Biochemist: The target is an HTH merR-type domain-containing protein from Lachnospiraceae: MEKALLTSKDASNLIGCSQSTLRNYEVEGLIIPVMKVGKRRYYSSSQVQKFIVECCGGSDEIAYVQGRFFMTSLDVQQRLSLSYEALDELDKQGVLSPCRRLPLSHKRLYSERDVENFISSL

The starting nanobody, numbered sequentially, is: EVQLVESGGGLVQAGGSLRLSCAASGSISSFKFMGWYRQAPGKQRVVVASITSGGGTFYSNSVKGRFTISRDNAKNTVYLQMNSLKPEDTAVYYCWLWKSGSGDYWGQGTQVTVSS

Co-folded model of the target and the binder:
Amino acid sequence: MEKALLTSKDASNLIGCSQSTLRNYEVEGLIIPVMKVGKRRYYSSSQVQKFIVECCGGSDEIAYVQGRFFMTSLDVQQRLSLSYEALDELDKQGVLSPCRRLPLSHKRLYSERDVENFISSL
Amino acid sequence: EVQLVESGGGLVQAGGSLRLSCAASGSISSFKFMGWYRQAPGKQRVVVASITSGGGTFYSNSVKGRFTISRDNAKNTVYLQMNSLKPEDTAVYYCWLWKSGSGDYWGQGTQVTVSS
């Protein structure tokens, strides 16, 4: 069930970034909380979905998946014992690809599920 | 496969302007990120600006207010308008595209030199 309002923790988890990174996005004007109550920031589900699709290169389906974990390129390199170049080649082949990238840094985020599915297919 | 060809680089005096173009050999409409990186001598290649398929634009702090990124999907071209150029902007500028499943696409680079 999708909540109407998301805490900073909920929003950052859905995006795949830290809460401090989410705060930096606010400072940069990339995503602004829909409501602040005291020190607490709240985001709408629709605004986070829009941010993922429009600013992170994610798909609508991935934006709604709760309970997922993300891996950085470094995490995937360590998990698979592969070079950065090998990961880029897997992306080119469509075999294992980042599900989104964080804005500003363009950091690749892989879905843990996709990585484990790839491993299981070997 | 998409090939990227940058143009519009050159020598310009400080305070001047240049417009970089990146022509793609195929459709860019499916790409999620389109952008420009630059690499100064002896330094890492760093992001300058990017635009997403949703129209969001992002700029490094060093170029905000001076550079404008845009795209024309009908022409399969990404642009970087560079105003108020400074010697610190001297670098090779690379066009970049990405979508999930594509890997990174890079152009060969175009030199921008800003003289004082």

Structural biologist: All structures and binding effects here are computed, so experiments might show something different.

Biochemist: Round 1 makes T52Y + S100L in the nanobody. What do the original residues touch?

Structural biologist: T52, in CDR2, lies against target E54 and C55, hydrogen-bonding to the E54 backbone. S100, in CDR3, bonds to the backbone of target P98. The score is essentially unchanged, so the baseline stays. Y52 reaches target L30, P103, L104 and H106, while L100 meets target G57, G58 and C99. Losing the old hydrogen bonds may offset these gains.

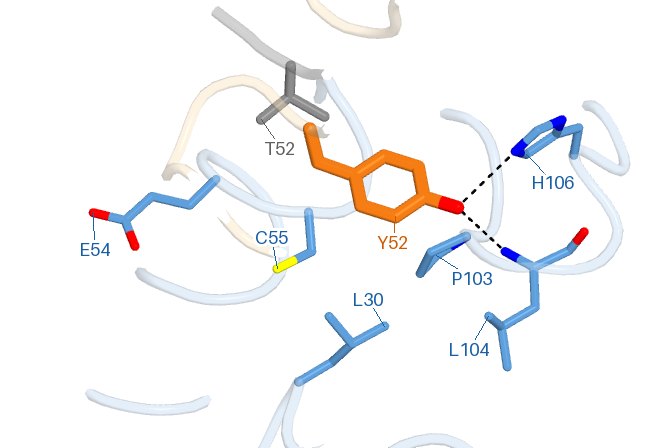
T52Y, old side chain gray and new orange, with target residues including C55, P103 and H106 in blue. These views use one predicted model apiece and draw its polar contacts as dashes; the text follows the consensus of the predictions, so the two can differ.

Biochemist: What about W96Y + S100Q in round 2?

Structural biologist: W96, in CDR3, rests against target R101 and H106, and S100 has its bond to target P98. The pair is expected to hurt badly. No reliable binding arrangement emerges, so contacts cannot explain why.

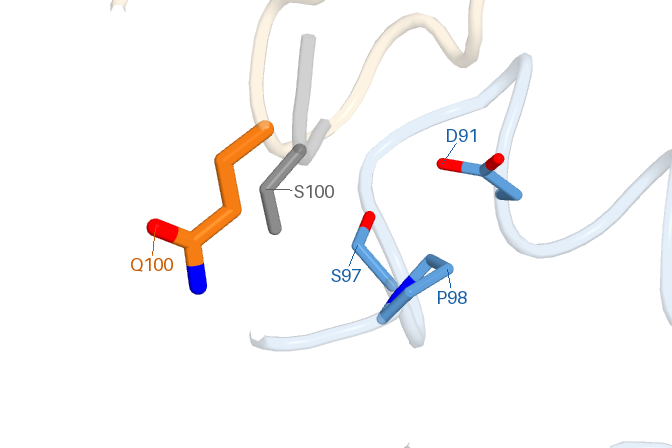
S100Q with target D91, S97 and P98.

Biochemist: Round 3 combines T52Y + G56S.

Structural biologist: T52 sits by target E54 and C55, while G56, also in CDR2, has no steady partner. This design is superior by the score and becomes the baseline. Y52 contacts target C55 and P103 and hydrogen-bonds to H106 and the L104 backbone. S56 only grazes the target, but binder S53 gains bonds to the backbone of target V53 and E54. Since T52Y also appears in the unchanged round 1, the gain may depend on the combination.

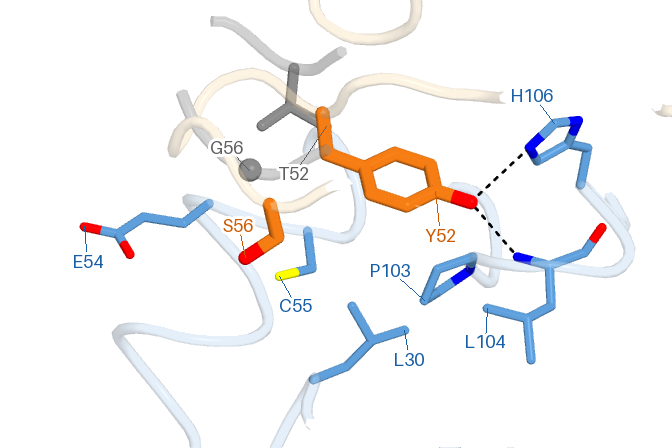
T52Y + G56S with target L30, C55, P103, L104 and H106.

Biochemist: How does F33D + F58Y fare in round 4?

Structural biologist: F33, in CDR1, nestles against target C56, R101 and H106. F58, in CDR2, now touches target E28 and L104. The mutations are predicted to destabilize the complex severely, and the binder cannot be placed with confidence. Burying a charge where a nonpolar ring sat could be costly, though F58Y may contribute.

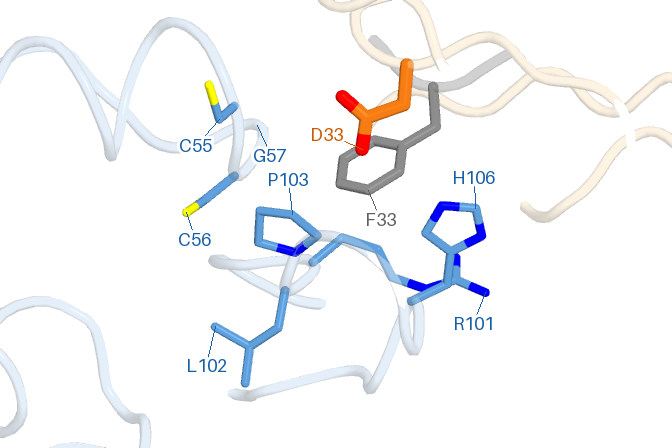
F33D with target C56, R101 and H106.

Biochemist: And round 5, F33M + S100L?

Structural biologist: These replace the ring against target C56, R101 and H106 and the serine bonded to target P98. The pair is expected to help and is carried forward. M33 keeps the same partners, and L100 leans on target C99. Flexible methionine may fit this site more easily, but neither mutation can take the credit alone.

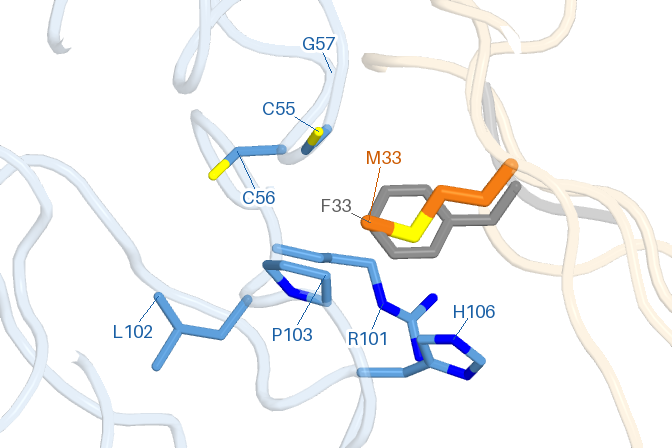
F33M with target C56, R101 and H106.

Biochemist: Round 6 introduces M33Y + W96Y.

Structural biologist: M33 spans target C56, R101 and H106, and W96 touches H106. By the score, the result is far inferior. Y96 adds a hydrogen bond to target R101, but Y33 retains only H106, and binder Y52 loses target P103 and L104. The two tyrosines seem to disturb the surrounding fit.

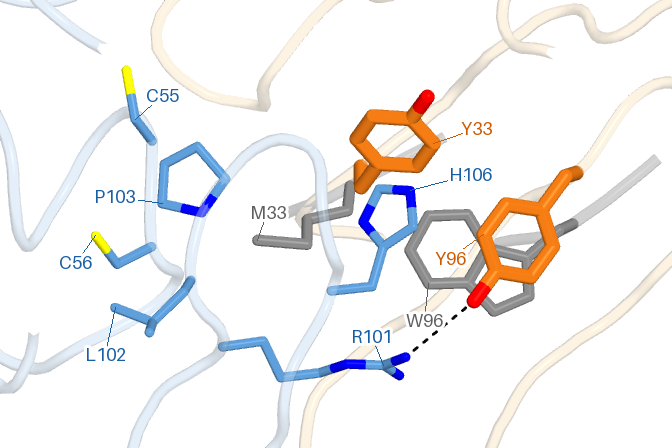
M33Y + W96Y with target C56, R101 and H106.

Biochemist: What happens with L100S + G103D in round 7?

Structural biologist: L100 contacts target C99, and the backbone of G103, in CDR3, bonds to target D91. These mutations are expected to hurt. S100 finds no stable partner, and D103 merely brushes D91. Placing one carboxylate near another probably discourages the close approach that glycine allows.

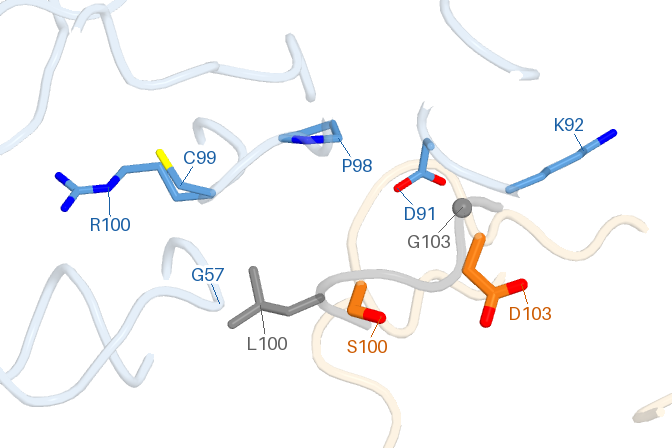
L100S + G103D with target D91, P98 and C99.

Biochemist: Round 8 is S50Y + L100F.

Structural biologist: S50, in CDR2, makes slight contact with target H106, and L100 lies beside target C99. Strong destabilization is predicted, with no trustworthy model of the complex. A tyrosine might crowd H106, but there are no contacts to confirm that.

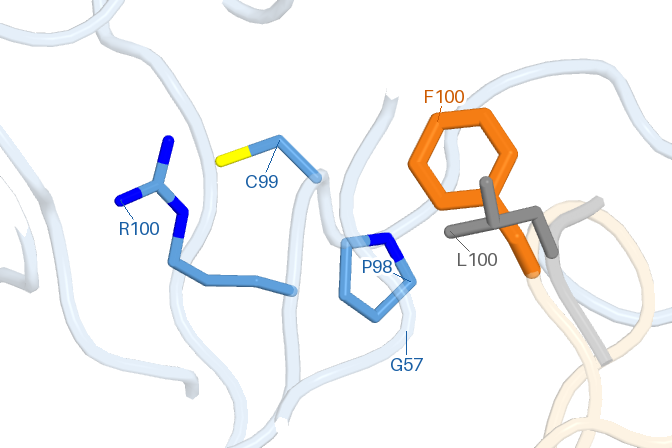
L100F with target G57, P98 and C99.

Biochemist: Where does M33W + L100S lead in round 9?

Structural biologist: M33 sits among target C56, R101 and H106, with L100 against target C99. This variant scores as far inferior. Yet W33 adds target C55 and L102, and S100 regains its bond to target P98. Binder S53 does lose its bond to target V53, but the contacts hardly explain so large a drop. Touching more residues need not mean fitting better.

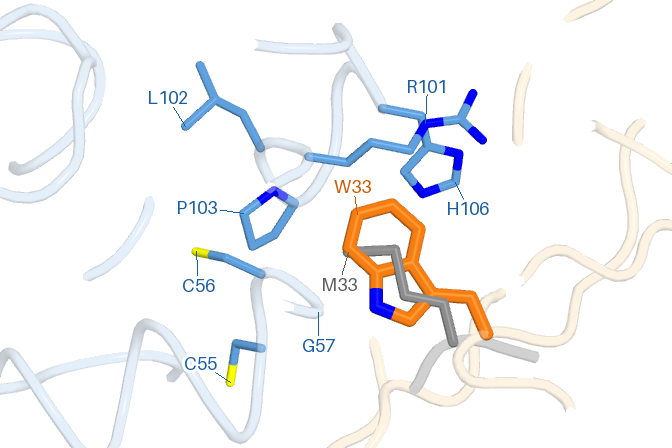
M33W with target C55, C56, R101, L102 and H106.

Biochemist: For round 10, the mutations are Y52F + D104Y.

Structural biologist: Y52 hydrogen-bonds to target H106 and the L104 backbone. D104, in CDR3, forms salt bridges with target R101 and R108, despite lying near target D88. The changes are expected to hurt greatly, and no dependable pose appears. Removing both the hydroxyl and the negative charge plausibly takes away two polar anchors.

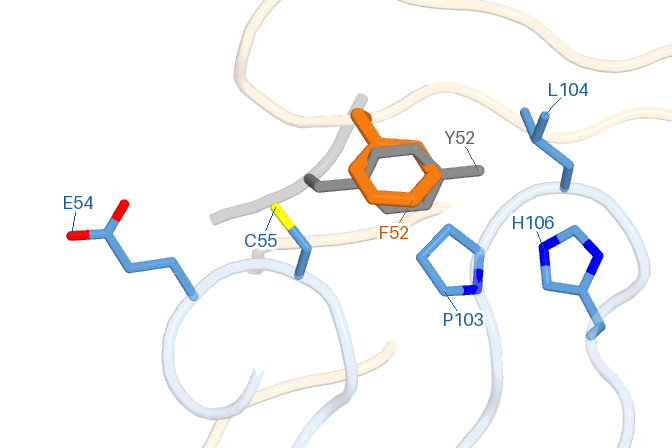
Y52F with target P103, L104 and H106.

Biochemist: What does G54R + F58N do in round 11?

Structural biologist: Binder G54, in CDR2, shares a backbone hydrogen bond with target E54, and F58 touches target E28 and L104. The prediction is a sharply destabilized complex. R54 makes a salt bridge with E54, but N58 keeps only L104, and binder M33 and Y52 both lose target H106. The new charge pairing apparently cannot compensate.

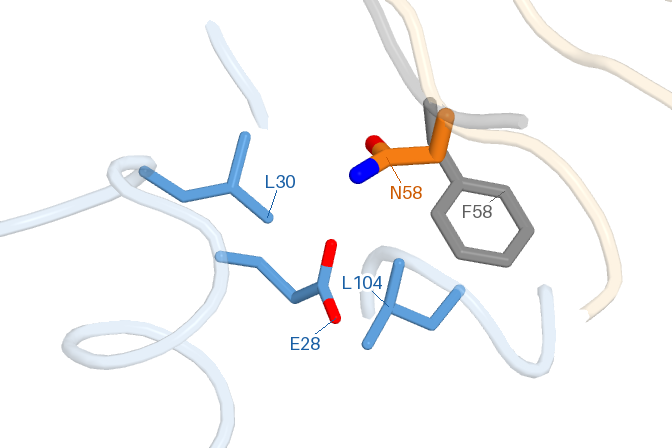
F58N with target E28, L30 and L104.

Biochemist: Round 12 brings F58P + L100R.

Structural biologist: F58 lies against target E28 and L104, and L100 against target C99. The pair is predicted to stabilize the complex, making this the baseline. P58 contacts target L30 and L104, a nonpolar setting that may suit its compact ring. Binder R100 keeps C99 and bonds to the backbone of target P98, while binder W98 recovers its bond to target D91. Either mutation could be responsible.

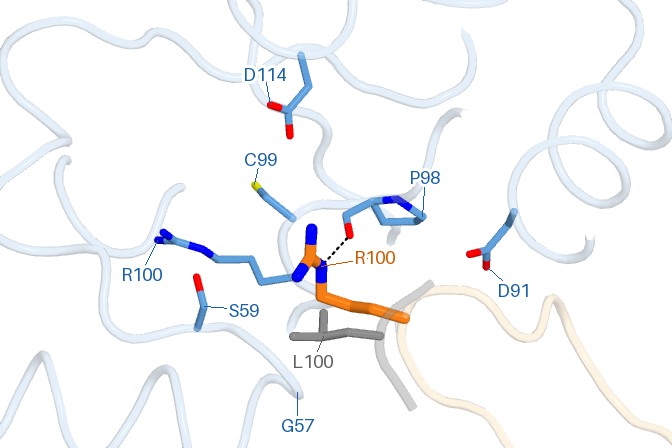
L100R with target D91, P98 and C99.

Biochemist: What about round 13, G54Y + W96Y?

Structural biologist: Binder G54 has its backbone bond to target E54, and W96 rests on target H106. The design is far inferior by the score and lacks a credible binding geometry. Every pair containing W96Y has fared very poorly, suggesting that the larger tryptophan ring matters, although that mutation never appears alone.

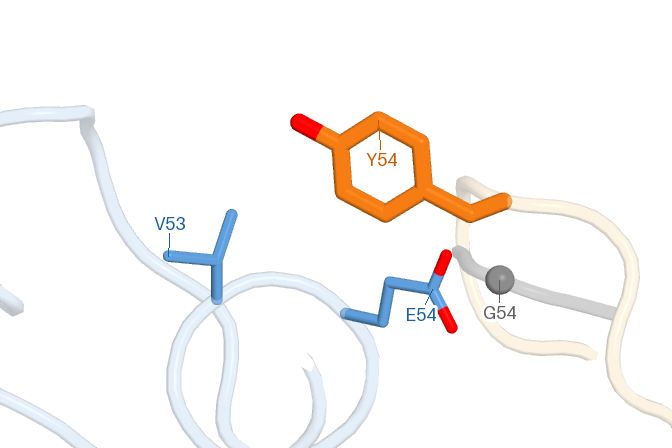
G54Y with target V53 and E54.

Biochemist: Round 14 pairs P58A + D104Q.

Structural biologist: P58 touches target L30 and L104, while D104 bridges to target R101 and R108. Together the mutations are expected to hurt substantially. A58 loses L30. Q104 hydrogen-bonds to target Y84, D88 and R101, but the salt bridges vanish. Neutral hydrogen bonds may be poor substitutes beside two arginines.

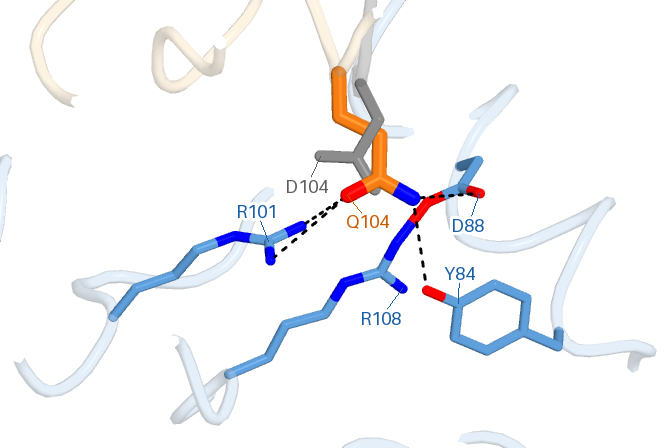
D104Q with target Y84, D88, R101 and R108.

Biochemist: How about M33L + S102V in round 15?

Structural biologist: M33 contacts target C56, R101 and H106, and S102, in CDR3, skims target D91 and K92. A large destabilization is predicted. V102 remains peripheral, while L33 trades H106 for target G57. Binder G54, G103 and D104 also lose backbone hydrogen bonds, so the branched side chains may shift both loops.

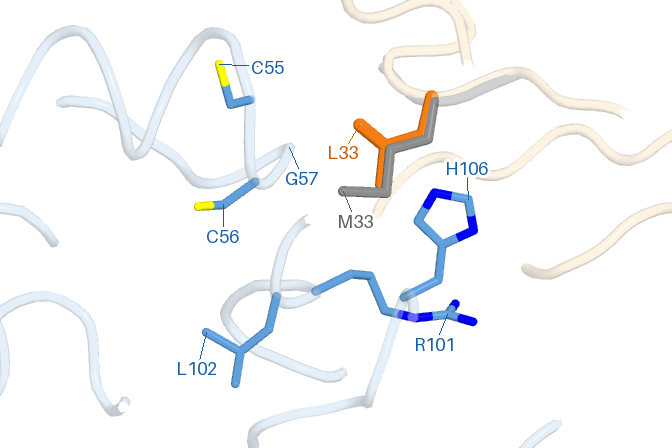
M33L with target C56, G57, R101 and H106.

Biochemist: Round 16 has G54K + R100K.

Structural biologist: Binder G54 bonds to the backbone of target E54, and binder R100 engages target P98 and C99. The score stays about level, and the baseline stands. K54 lies along E54, and K100 moves to target S97. Both positions seem to tolerate lysine, unless opposing effects cancel.

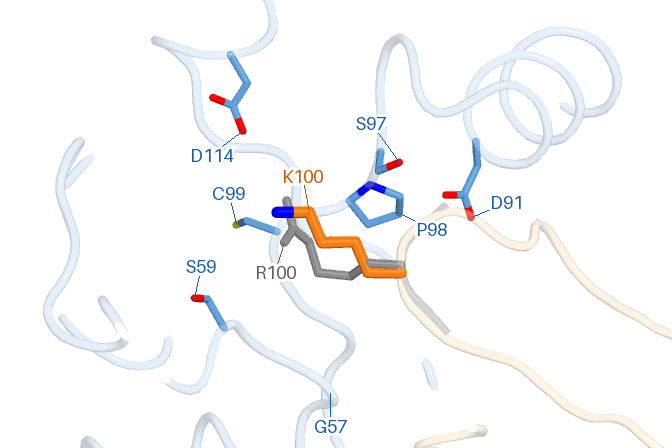
R100K with target S97, P98 and C99.

Biochemist: And Y52L + R100W in round 17?

Structural biologist: Y52 bonds to target H106 and the L104 backbone, while binder R100 lies at target P98 and C99. The outcome is far inferior by the score. L52 keeps nonpolar contacts but loses those bonds. W100 spreads across target G57, P98, C99 and R100, yet binder M33 loses target H106 and binder W98 loses target D91. Extra surface contact probably cannot replace the lost interactions.

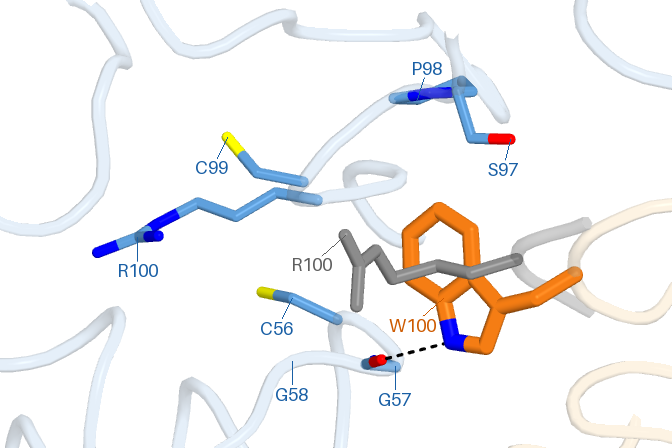
R100W with target G57, P98, C99 and R100.

Biochemist: Which design is best overall?

Structural biologist: The round 12 design, carrying F33M + T52Y + G56S + F58P + S100R. It is far superior to the start by the score, and its interface is predicted with confidence: EVQLVESGGGLVQAGGSLRLSCAASGSISSFKMMGWYRQAPGKQRVVVASIYSGGSTPYSNSVKGRFTISRDNAKNTVYLQMNSLKPEDTAVYYCWLWKRGSGDYWGQGTQVTVSS

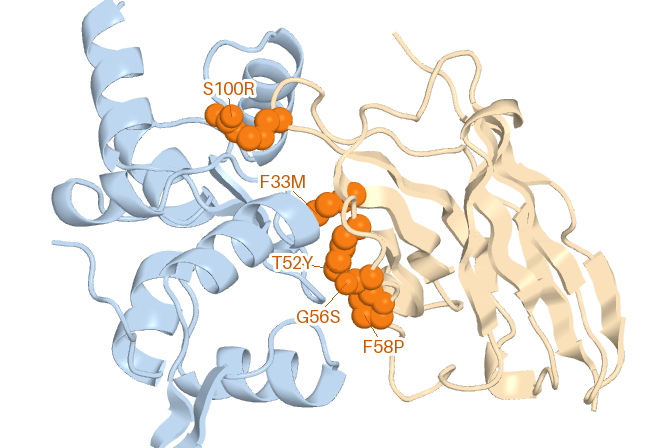
The final complex, target pale blue and binder pale orange, with side chains that differ from the start as orange spheres.

Biochemist: What does this target want from a binder?

Structural biologist: The predictions favor surrounding target H106 with binder M33, Y37, V47, S50, Y52 and W96. That means a flexible nonpolar side chain at 33, a hydrogen-bonding aromatic at 52 and tryptophan at 96. Binder S53 and G54 engage the backbone of target E54, proline at 58 meets target L30 and L104, and binder K64 pairs with target E28.

In CDR3, they favor W98 and the G101 and G103 backbones bonding to target D91, and a negative charge at 104 for target R101 and R108. Position 100 is more permissive, with arginine in the best design.

They argue against aspartate, leucine, tyrosine or tryptophan at 33, bulk at 50, removing the hydroxyl at 52, tyrosine at 96, an acid at 103 and neutralizing 104. Because the mutations come in pairs, each of these preferences remains an inference.